# Changing a nanobody against a TfoX N-terminal domain protein

The target, a TfoX N-terminal domain-containing protein from Actinomycetota: MDDPKAHYDEIADELVAENPEVQLGQMMGMPCIKAGGKMIAGIWEEEMVFKLPDEAVREQALALAGAHLFAPGKRGRAFKEWVQVPAAHMSEWPRFADEAVRLRSI

The starting nanobody: QVQLVEYGGGSVQAGGYLRLSCVASGSIDDIAAYGWYRQAPGKERELVASISSSGRTYYADSVKGRFTISRDNAKNTVYLQMNSLKPEDTAVYYCAAVDDFDFFSKYWGQGTQVTVSS

In silico complex, binder last:
């Protein structure tokens, strides 16, 4: 079984190497990926979260079994453009990371 | 909606200790995590330690084993115990919080100066 955090780290490192505007960061200890100073992806409870402003791309992510809008707080409020993708679908993580970088300007 | 006020900064000799406090008020039931950041002159602000509403903690490598973050829910206060202080710890320390409404934005305190002399 692949380690979700290790897979995230590989994706994050590749994005930084390929994109000058991409940098790694943290939100209160949550590892994250930023483009132009704005968060576009991260890892939450061993699952990746992606900012996907484009509805068609977001629906593709949400179609994966167990994927859902990101809702990290106690009240369960979901962020409309952010999708949390389970580790069971970690083979899809690189694709959505690339989409999040591409879509950062929308 | 959330106000954070830091206390406890000051000057201390290397090897000494300080305890910082951050008192939170306002819509604090919605806060998902608190953190302590620091910013030295000419450097970027960096996360030092954080604590989630469930009690999970995180520490920067530079402070592990020396600093401890904790909370007192009855007082709505978050603490940073700083032991074995080094001149490199000199910075303005900021309390920060994130909430359920915009997890990727932070509320900030005004900051408190910590100065560690040789």
């Amino acid at each position: 079984m692949d380690d979700p955090k290790a897979h995230y780290d590989e994706i994050a490192d590749e994005l930084v190497a390929e994109n000058p505007e991409v940098q790694l960061g943290q939100m209160m200890g949550m590892p994250c990926i930023k483009a132009g100073g704005k968060m576009i992806a991260g890892i939450w409870e061993e699952e990746m979260v992606f900012k996907l402003p484009d509805e068609a791309v977001r629906e593709q992510a949400l179609a994966l079994a167990g994927a859902h809008l990101f809702a990290p707080g106690k009240r369960g409020r979901a962020f409309k453009e952010w999708v949390q993708v389970p580790a069971a679908h970690m083979s899809e993580w690189p694709r959505f990371a690339d989409e999040a970088v591409r879509l950062r300007s929308i | 909606q959330v106000q954070l006020v830091e206390y406890g900064g000051g000057s201390v000799q290397a090897g000494g200790y300080l305890r910082l406090s951050c008192v939170a008020s306002g819509s604090i039931d919605d806060i998902a995590a608190y953190g302590w950041y620091r910013q030295a002159p000419g450097k970027e602000r960096e996360l030092v330690a954080s604590i989630s509403s469930s009690g999970r903690t995180y520490y920067a490598d530079s402070v592990k084993g020396r600093f401890t973050i904790s909370r007192d829910n009855a007082k709505n206060t978050v603490y940073l115990q700083m032991n074995s202080l080094k001149p490199e710890d000199t910075a303005v320390y900021y309390c920060a919080a994130v909430d359920d409404f915009d997890f990727f934005s932070k509320y900030w305190g005004q900051g408190t100066q910590v100065t560690v002399s040789s």

The nanobody initially sits on a greasy patch that includes the target's Met27, Met28, Met30, Met39, Trp44, Phe70 and Phe79, beside a basic loop carrying Lys74, Arg75 and Arg77. All structures and binding outcomes here are computed, and none comes from an experiment.

Each round changes the best design so far, called the parent. Numbering is sequential along each chain and follows no antibody scheme.

## Round 1: phenylalanine 101 to glycine

What happens without the ring of Phe101, which rests on the target's Arg77 from the binder's CDR3 loop?

The change is predicted to weaken binding sharply, and the complex cannot be modelled reliably. Glycine probably costs both contact surface and loop stiffness. The parent stays.

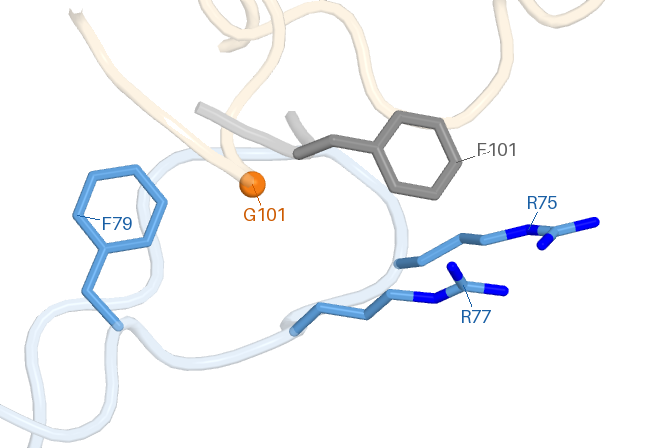
Phenylalanine 101 to glycine near Arg75, Arg77 and Phe79, with the old side chain gray, the new one orange and target residues blue. Throughout, dashed lines are the polar contacts of just the one model drawn; the text goes by what most predictions agree on, which may be fewer bonds.

## Round 2: phenylalanine 103 to leucine

Can leucine stand in for CDR3's Phe103, which touches the target's Met27, Met30, Trp44, Pro72 and Phe79?

Leucine is predicted to weaken binding and is dropped. Its placement is uncertain, but it may be too small to span a patch that suits a flat ring.

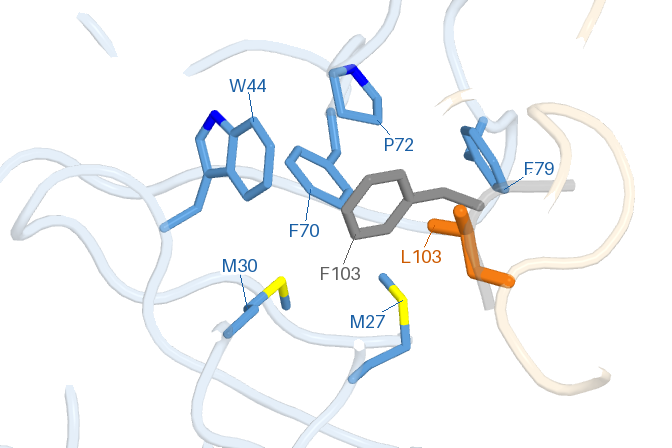
Phenylalanine 103 to leucine among the target's Met27, Met30, Trp44 and Phe79.

## Round 3: phenylalanine 103 to aspartate, lysine 106 to serine

What if that ring becomes an acid while CDR3's Lys106, lying against the target's Met27 and Met28, is shortened?

Together these are predicted to weaken binding, so neither is kept. No dependable structure emerges. Burying a charge among greasy residues is a plausible cost, though the serine may contribute.

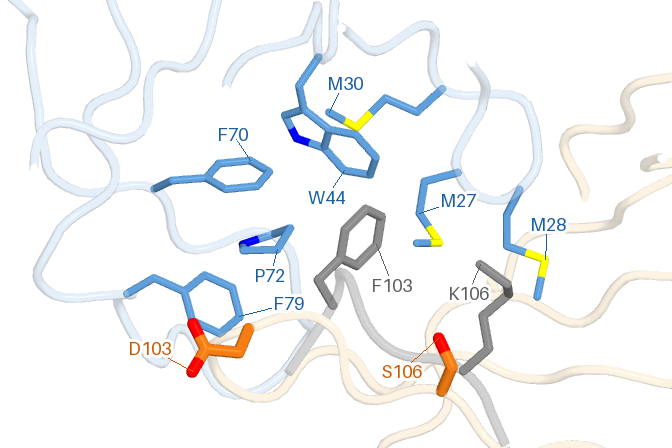
Phenylalanine 103 to aspartate and lysine 106 to serine, overlaid on the parent's pose near the target's Met27, Met28 and Trp44.

## Round 4: phenylalanine 101 to aspartate, phenylalanine 104 to leucine

Phe101 meets the target's Arg77, and its CDR3 neighbour Phe104 meets Met27, Met39, Phe70 and Trp82. How does replacing both fare?

The pair is predicted to weaken binding and is set aside, with its position on the target unresolved. Aspartate could pair with arginine, but any such gain seems too small to repay the lost nonpolar surface.

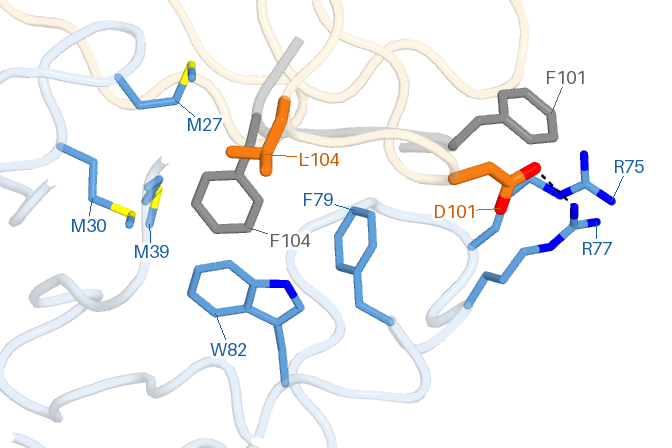
Phenylalanine 101 to aspartate and phenylalanine 104 to leucine near the target's Met39, Arg77 and Trp82.

## Round 5: aspartate 30 to asparagine, serine 50 to threonine

CDR1's Asp30 forms a salt bridge with the target's Arg75, while CDR2's Ser50 hydrogen-bonds to the target's Met28 backbone. What do close substitutes do?

They are predicted to weaken binding, and the parent stands. Without a trustworthy model, the lost charge cannot be separated from possible crowding by threonine's extra methyl.

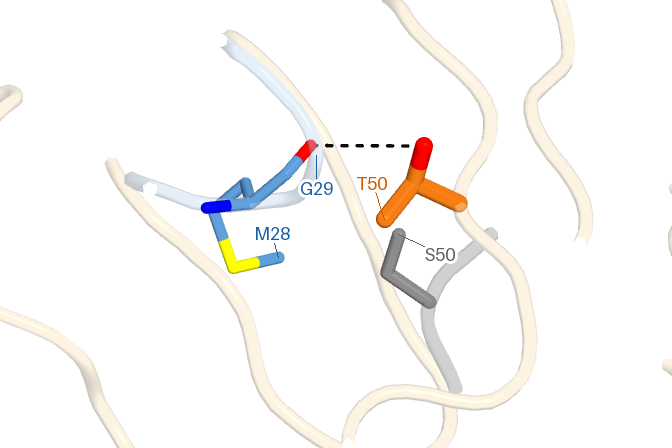
Serine 50 to threonine beside the target's Met28 and Gly29.

## Round 6: alanine 33 to leucine, serine 53 to tyrosine

What comes of enlarging CDR1's Ala33, against the target's Met28, and CDR2's Ser53, against its Lys74?

This combination is predicted to strengthen binding and becomes the parent. Leu33 reaches the target's Trp44 as well as Met28, and Tyr53 covers Gly73 and Lys74. Either may help by filling space. The binder's Asp29 and Asp30 also gain contacts with the basic loop, while its Phe103 leaves Trp44 and Pro72.

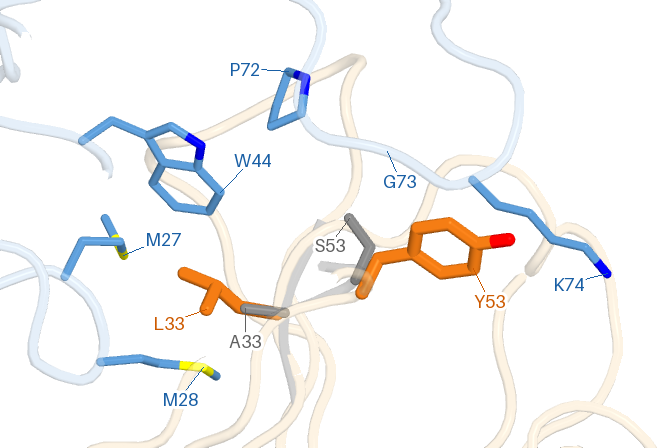
Alanine 33 to leucine and serine 53 to tyrosine near the target's Met28, Trp44 and Lys74, with the old binder overlaid on the new pose.

## Round 7: arginine 56 to tyrosine, lysine 106 to isoleucine

CDR2's Arg56 leans on the target's Glu45, and CDR3's Lys106 on its Met28. What follows from removing both charges?

The changes are predicted to strengthen binding, and both carry forward. Tyr56 lies along the target's Glu45 and Glu46, and the binder's Ser52 gains a hydrogen bond to Glu45. Ile106 makes no lasting contact, which hints at a benefit around the tyrosine without isolating it.

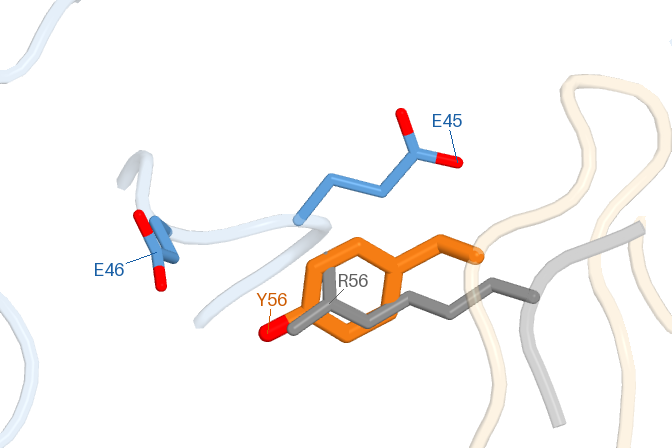
Arginine 56 to tyrosine beside the target's Glu45 and Glu46.

## Round 8: serine 52 to leucine

How does leucine do in place of CDR2's Ser52, which touches the target's Trp44 and hydrogen-bonds to Glu45?

It is predicted to weaken binding greatly and is discarded. No reliable arrangement is found, but leucine cannot make that bond and is probably too bulky here.

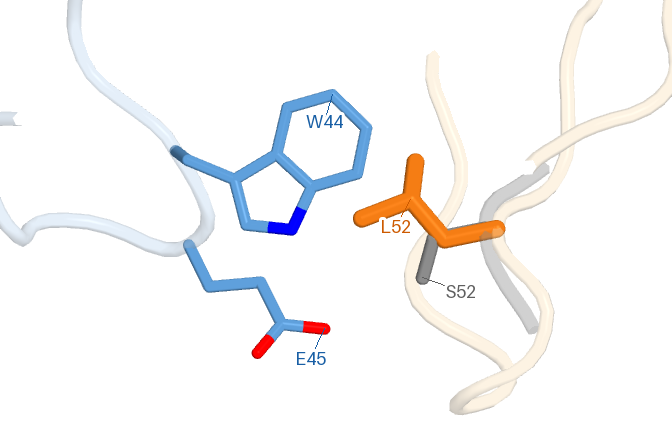
Serine 52 to leucine beside the target's Trp44 and Glu45.

## Round 9: aspartate 30 to glycine, tyrosine 56 to arginine, valine 98 to leucine, phenylalanine 101 to leucine

The binder's Asp30 pairs with the target's Arg75 and Arg77, Tyr56 meets Glu45 and Glu46, and CDR3's Val98 touches Met27 and Met28. Phe101 now sits deep in the greasy patch. What if all four change?

The set is predicted to weaken binding, leaving the parent in place. Gly30 loses the salt bridges, Arg56 loses Glu46, and Leu101 retains only Met39 and Phe70, while Leu98 keeps valine's partners. The losses may add up, but no single change can be blamed.

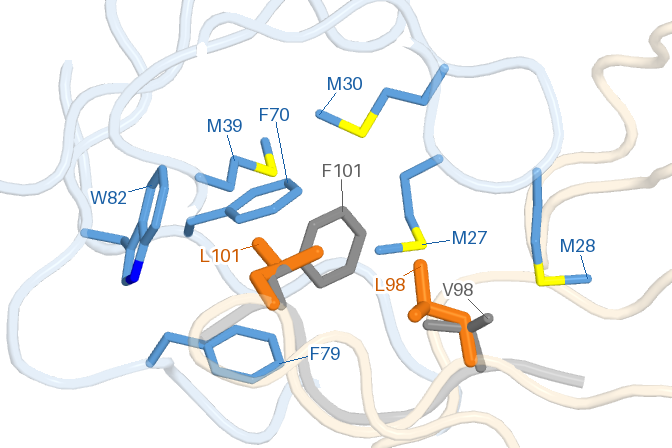
Valine 98 to leucine and phenylalanine 101 to leucine near the target's Met27, Met28, Met39 and Phe70.

## Round 10: aspartate 29 to asparagine, leucine 33 to tyrosine, phenylalanine 101 to valine, phenylalanine 104 to tyrosine

CDR1's Asp29 bonds to the target's Lys74 and Arg75, and Leu33 touches Met28 and Trp44. In CDR3, Phe101 fills the greasy patch and Phe104 meets Met27. What does altering them together do?

It is predicted to weaken binding severely, and nothing is kept. With no credible model, lost charge, crowding at position 33 and an underfilled patch all remain possible causes.

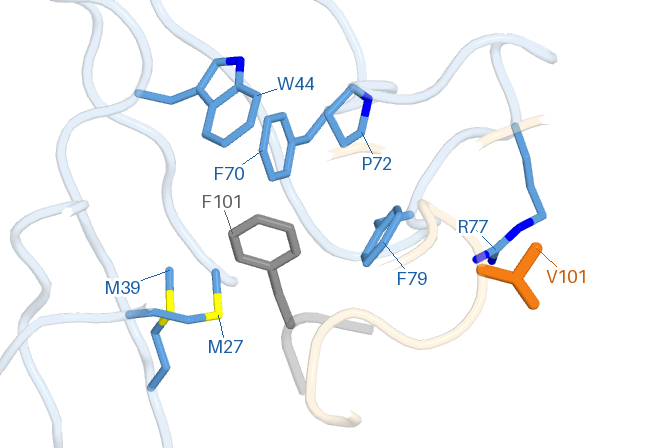
Phenylalanine 101 to valine, overlaid on the parent's pose near the target's Met39, Phe70 and Phe79.

## Round 11: serine 50 to proline

What does proline do where the binder's Ser50 nestles against the target's Met28 and bonds to its backbone?

The change is predicted to weaken binding substantially and is rejected. Pro50 only grazes Met28, and contacts shift across the binder's loops. Proline cannot donate a hydrogen bond and may distort the strand.

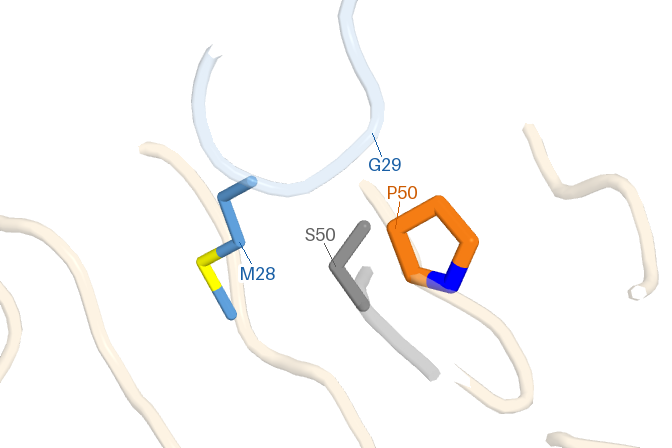
Serine 50 to proline beside the target's Met28 and Gly29.

## Round 12: alanine 32 to methionine

CDR1's Ala32 touches only the target's Pro72. How does a longer side chain fare?

Methionine is predicted to strengthen binding and joins the parent. It keeps Pro72 and adds the target's Met27, Trp44 and Phe70, suggesting that its flexible chain fills a nonpolar gap.

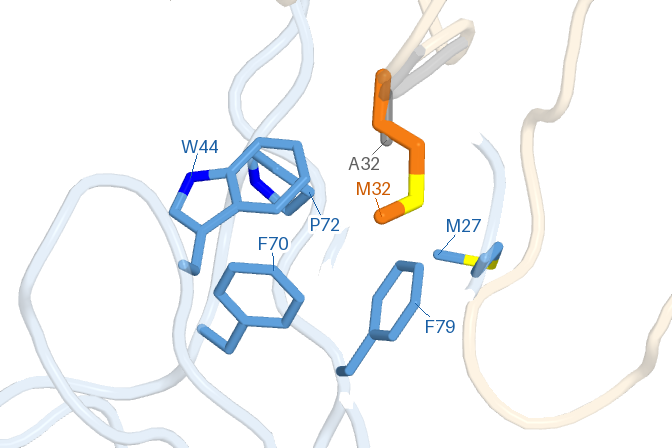
Alanine 32 to methionine among the target's Met27, Trp44, Phe70 and Pro72.

## Round 13: valine 98 to leucine

What does this change do alone, now that the binder's Val98 touches just Met28 on the target?

It is predicted to strengthen binding and is retained. Leu98 spans Met27 and Met28, probably thanks to its longer reach. Its presence in round 9 shows how a group's result can hide a useful member.

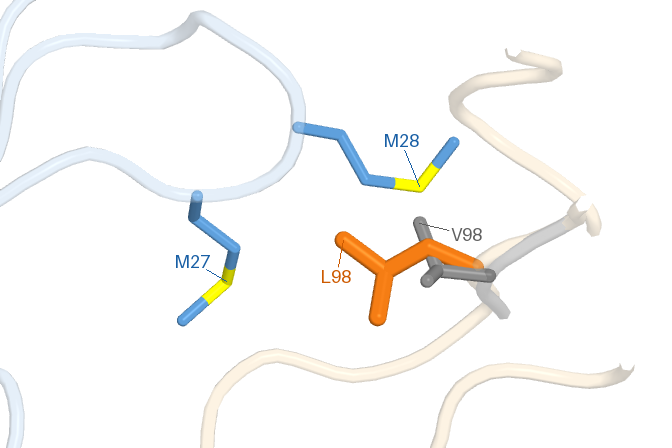
Valine 98 to leucine beside the target's Met27 and Met28.

## Round 14: aspartate 30 to glycine, tyrosine 34 to arginine, aspartate 100 to tyrosine, phenylalanine 101 to leucine

In CDR1, Asp30 pairs with the target's Arg75 and Arg77, and Tyr34 skims Met28. In CDR3, Asp100 brushes Arg77 and Phe79, and Phe101 occupies the greasy patch. What is their combined effect?

These changes are predicted to strengthen binding, giving a new parent. Tyr100 lies against the target's Pro72, Gly73, Arg77 and Phe79 and bonds to the Arg77 backbone. Leu101 moves to Arg77 and Phe79, Gly30 has no stable contact, and Arg34 still only skims Met28. The tyrosine may offset the losses, though it is not tested alone.

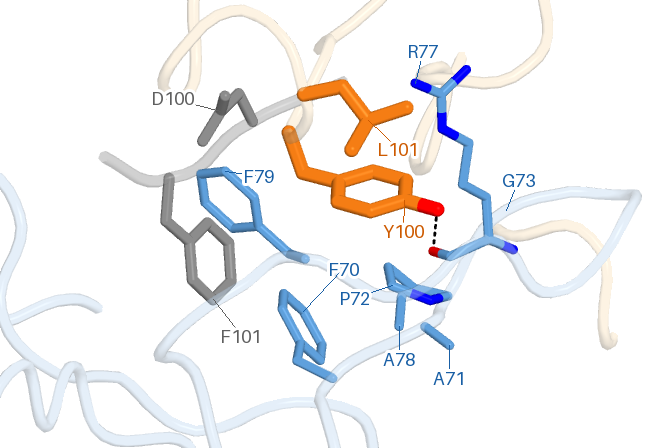
Aspartate 100 to tyrosine and phenylalanine 101 to leucine near the target's Pro72, Arg77 and Phe79, with the old binder overlaid on the new pose.

## Round 15: isoleucine 31 to valine, leucine 98 to threonine

CDR1's Ile31 lightly contacts the target's Pro72, Gly73 and Lys74, while CDR3's Leu98 covers Met27 and Met28. What if both shrink?

The pair is predicted to weaken binding markedly and is dropped. The structure is uncertain. Short, polar threonine likely suits the methionines poorly, although the valine may also matter.

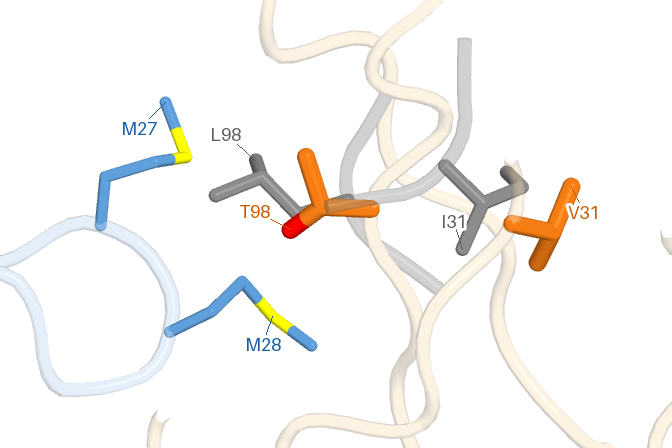
Isoleucine 31 to valine and leucine 98 to threonine, with the target's Met27 and Met28.

## Round 16: tyrosine 100 to proline

Can proline replace the binder's Tyr100, which touches the target's Pro72, Gly73, Arg77 and Phe79 and bonds to the Arg77 backbone?

Proline is predicted to weaken binding by a wide margin, so the parent remains. Pro100 keeps only Phe79, and the binder's Asp29 loses its salt bridge to Arg75. The tyrosine's reach and hydrogen bond appear important, and proline may also bend the loop.

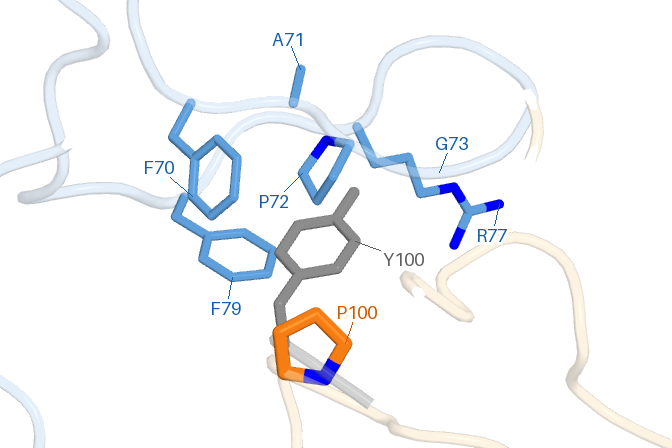
Tyrosine 100 to proline near the target's Pro72, Arg77 and Phe79.

## What does this target want from a binder?

The best design comes from round 14 and is predicted to bind far more strongly than the start, with a confidently modelled interface: QVQLVEYGGGSVQAGGYLRLSCVASGSIDGIMLRGWYRQAPGKERELVASISYSGYTYYADSVKGRFTISRDNAKNTVYLQMNSLKPEDTAVYYCAALDYLDFFSIYWGQGTQVTVSS

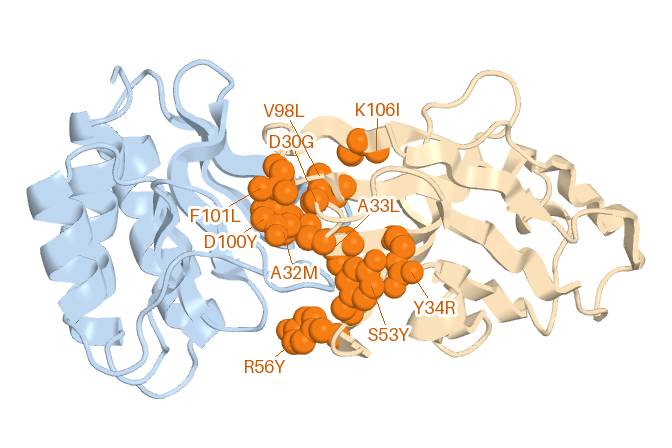
The final complex, with the target pale blue, the binder pale orange and side chains that differ from the start as orange spheres.

The predictions favor generous nonpolar coverage of the greasy patch. The binder's Met32, Leu33 and Leu98 cover the target's Met27, Met28, Trp44 and Phe70, and Phe104 reaches Met39 and Trp82. Phenylalanine is preferred at binder position 103, while leucine can serve at 101 alongside Tyr100.

Around the rim, they favor designs with tyrosines at binder positions 53, 56 and 100, lying along the target's basic loop and glutamates. Small hydrogen-bonding serines suit positions 50 and 52, facing the target's Met28 backbone and Glu45. The binder's Asp29 keeps a salt bridge to Arg75, whereas Asp30 can be lost in the right company.

The predictions argue against proline at binder positions 50 and 100, bulk at 52 and glycine at 101. Less certainly, since these changes come in groups, they also disfavor short polar or acidic side chains facing the greasy patch.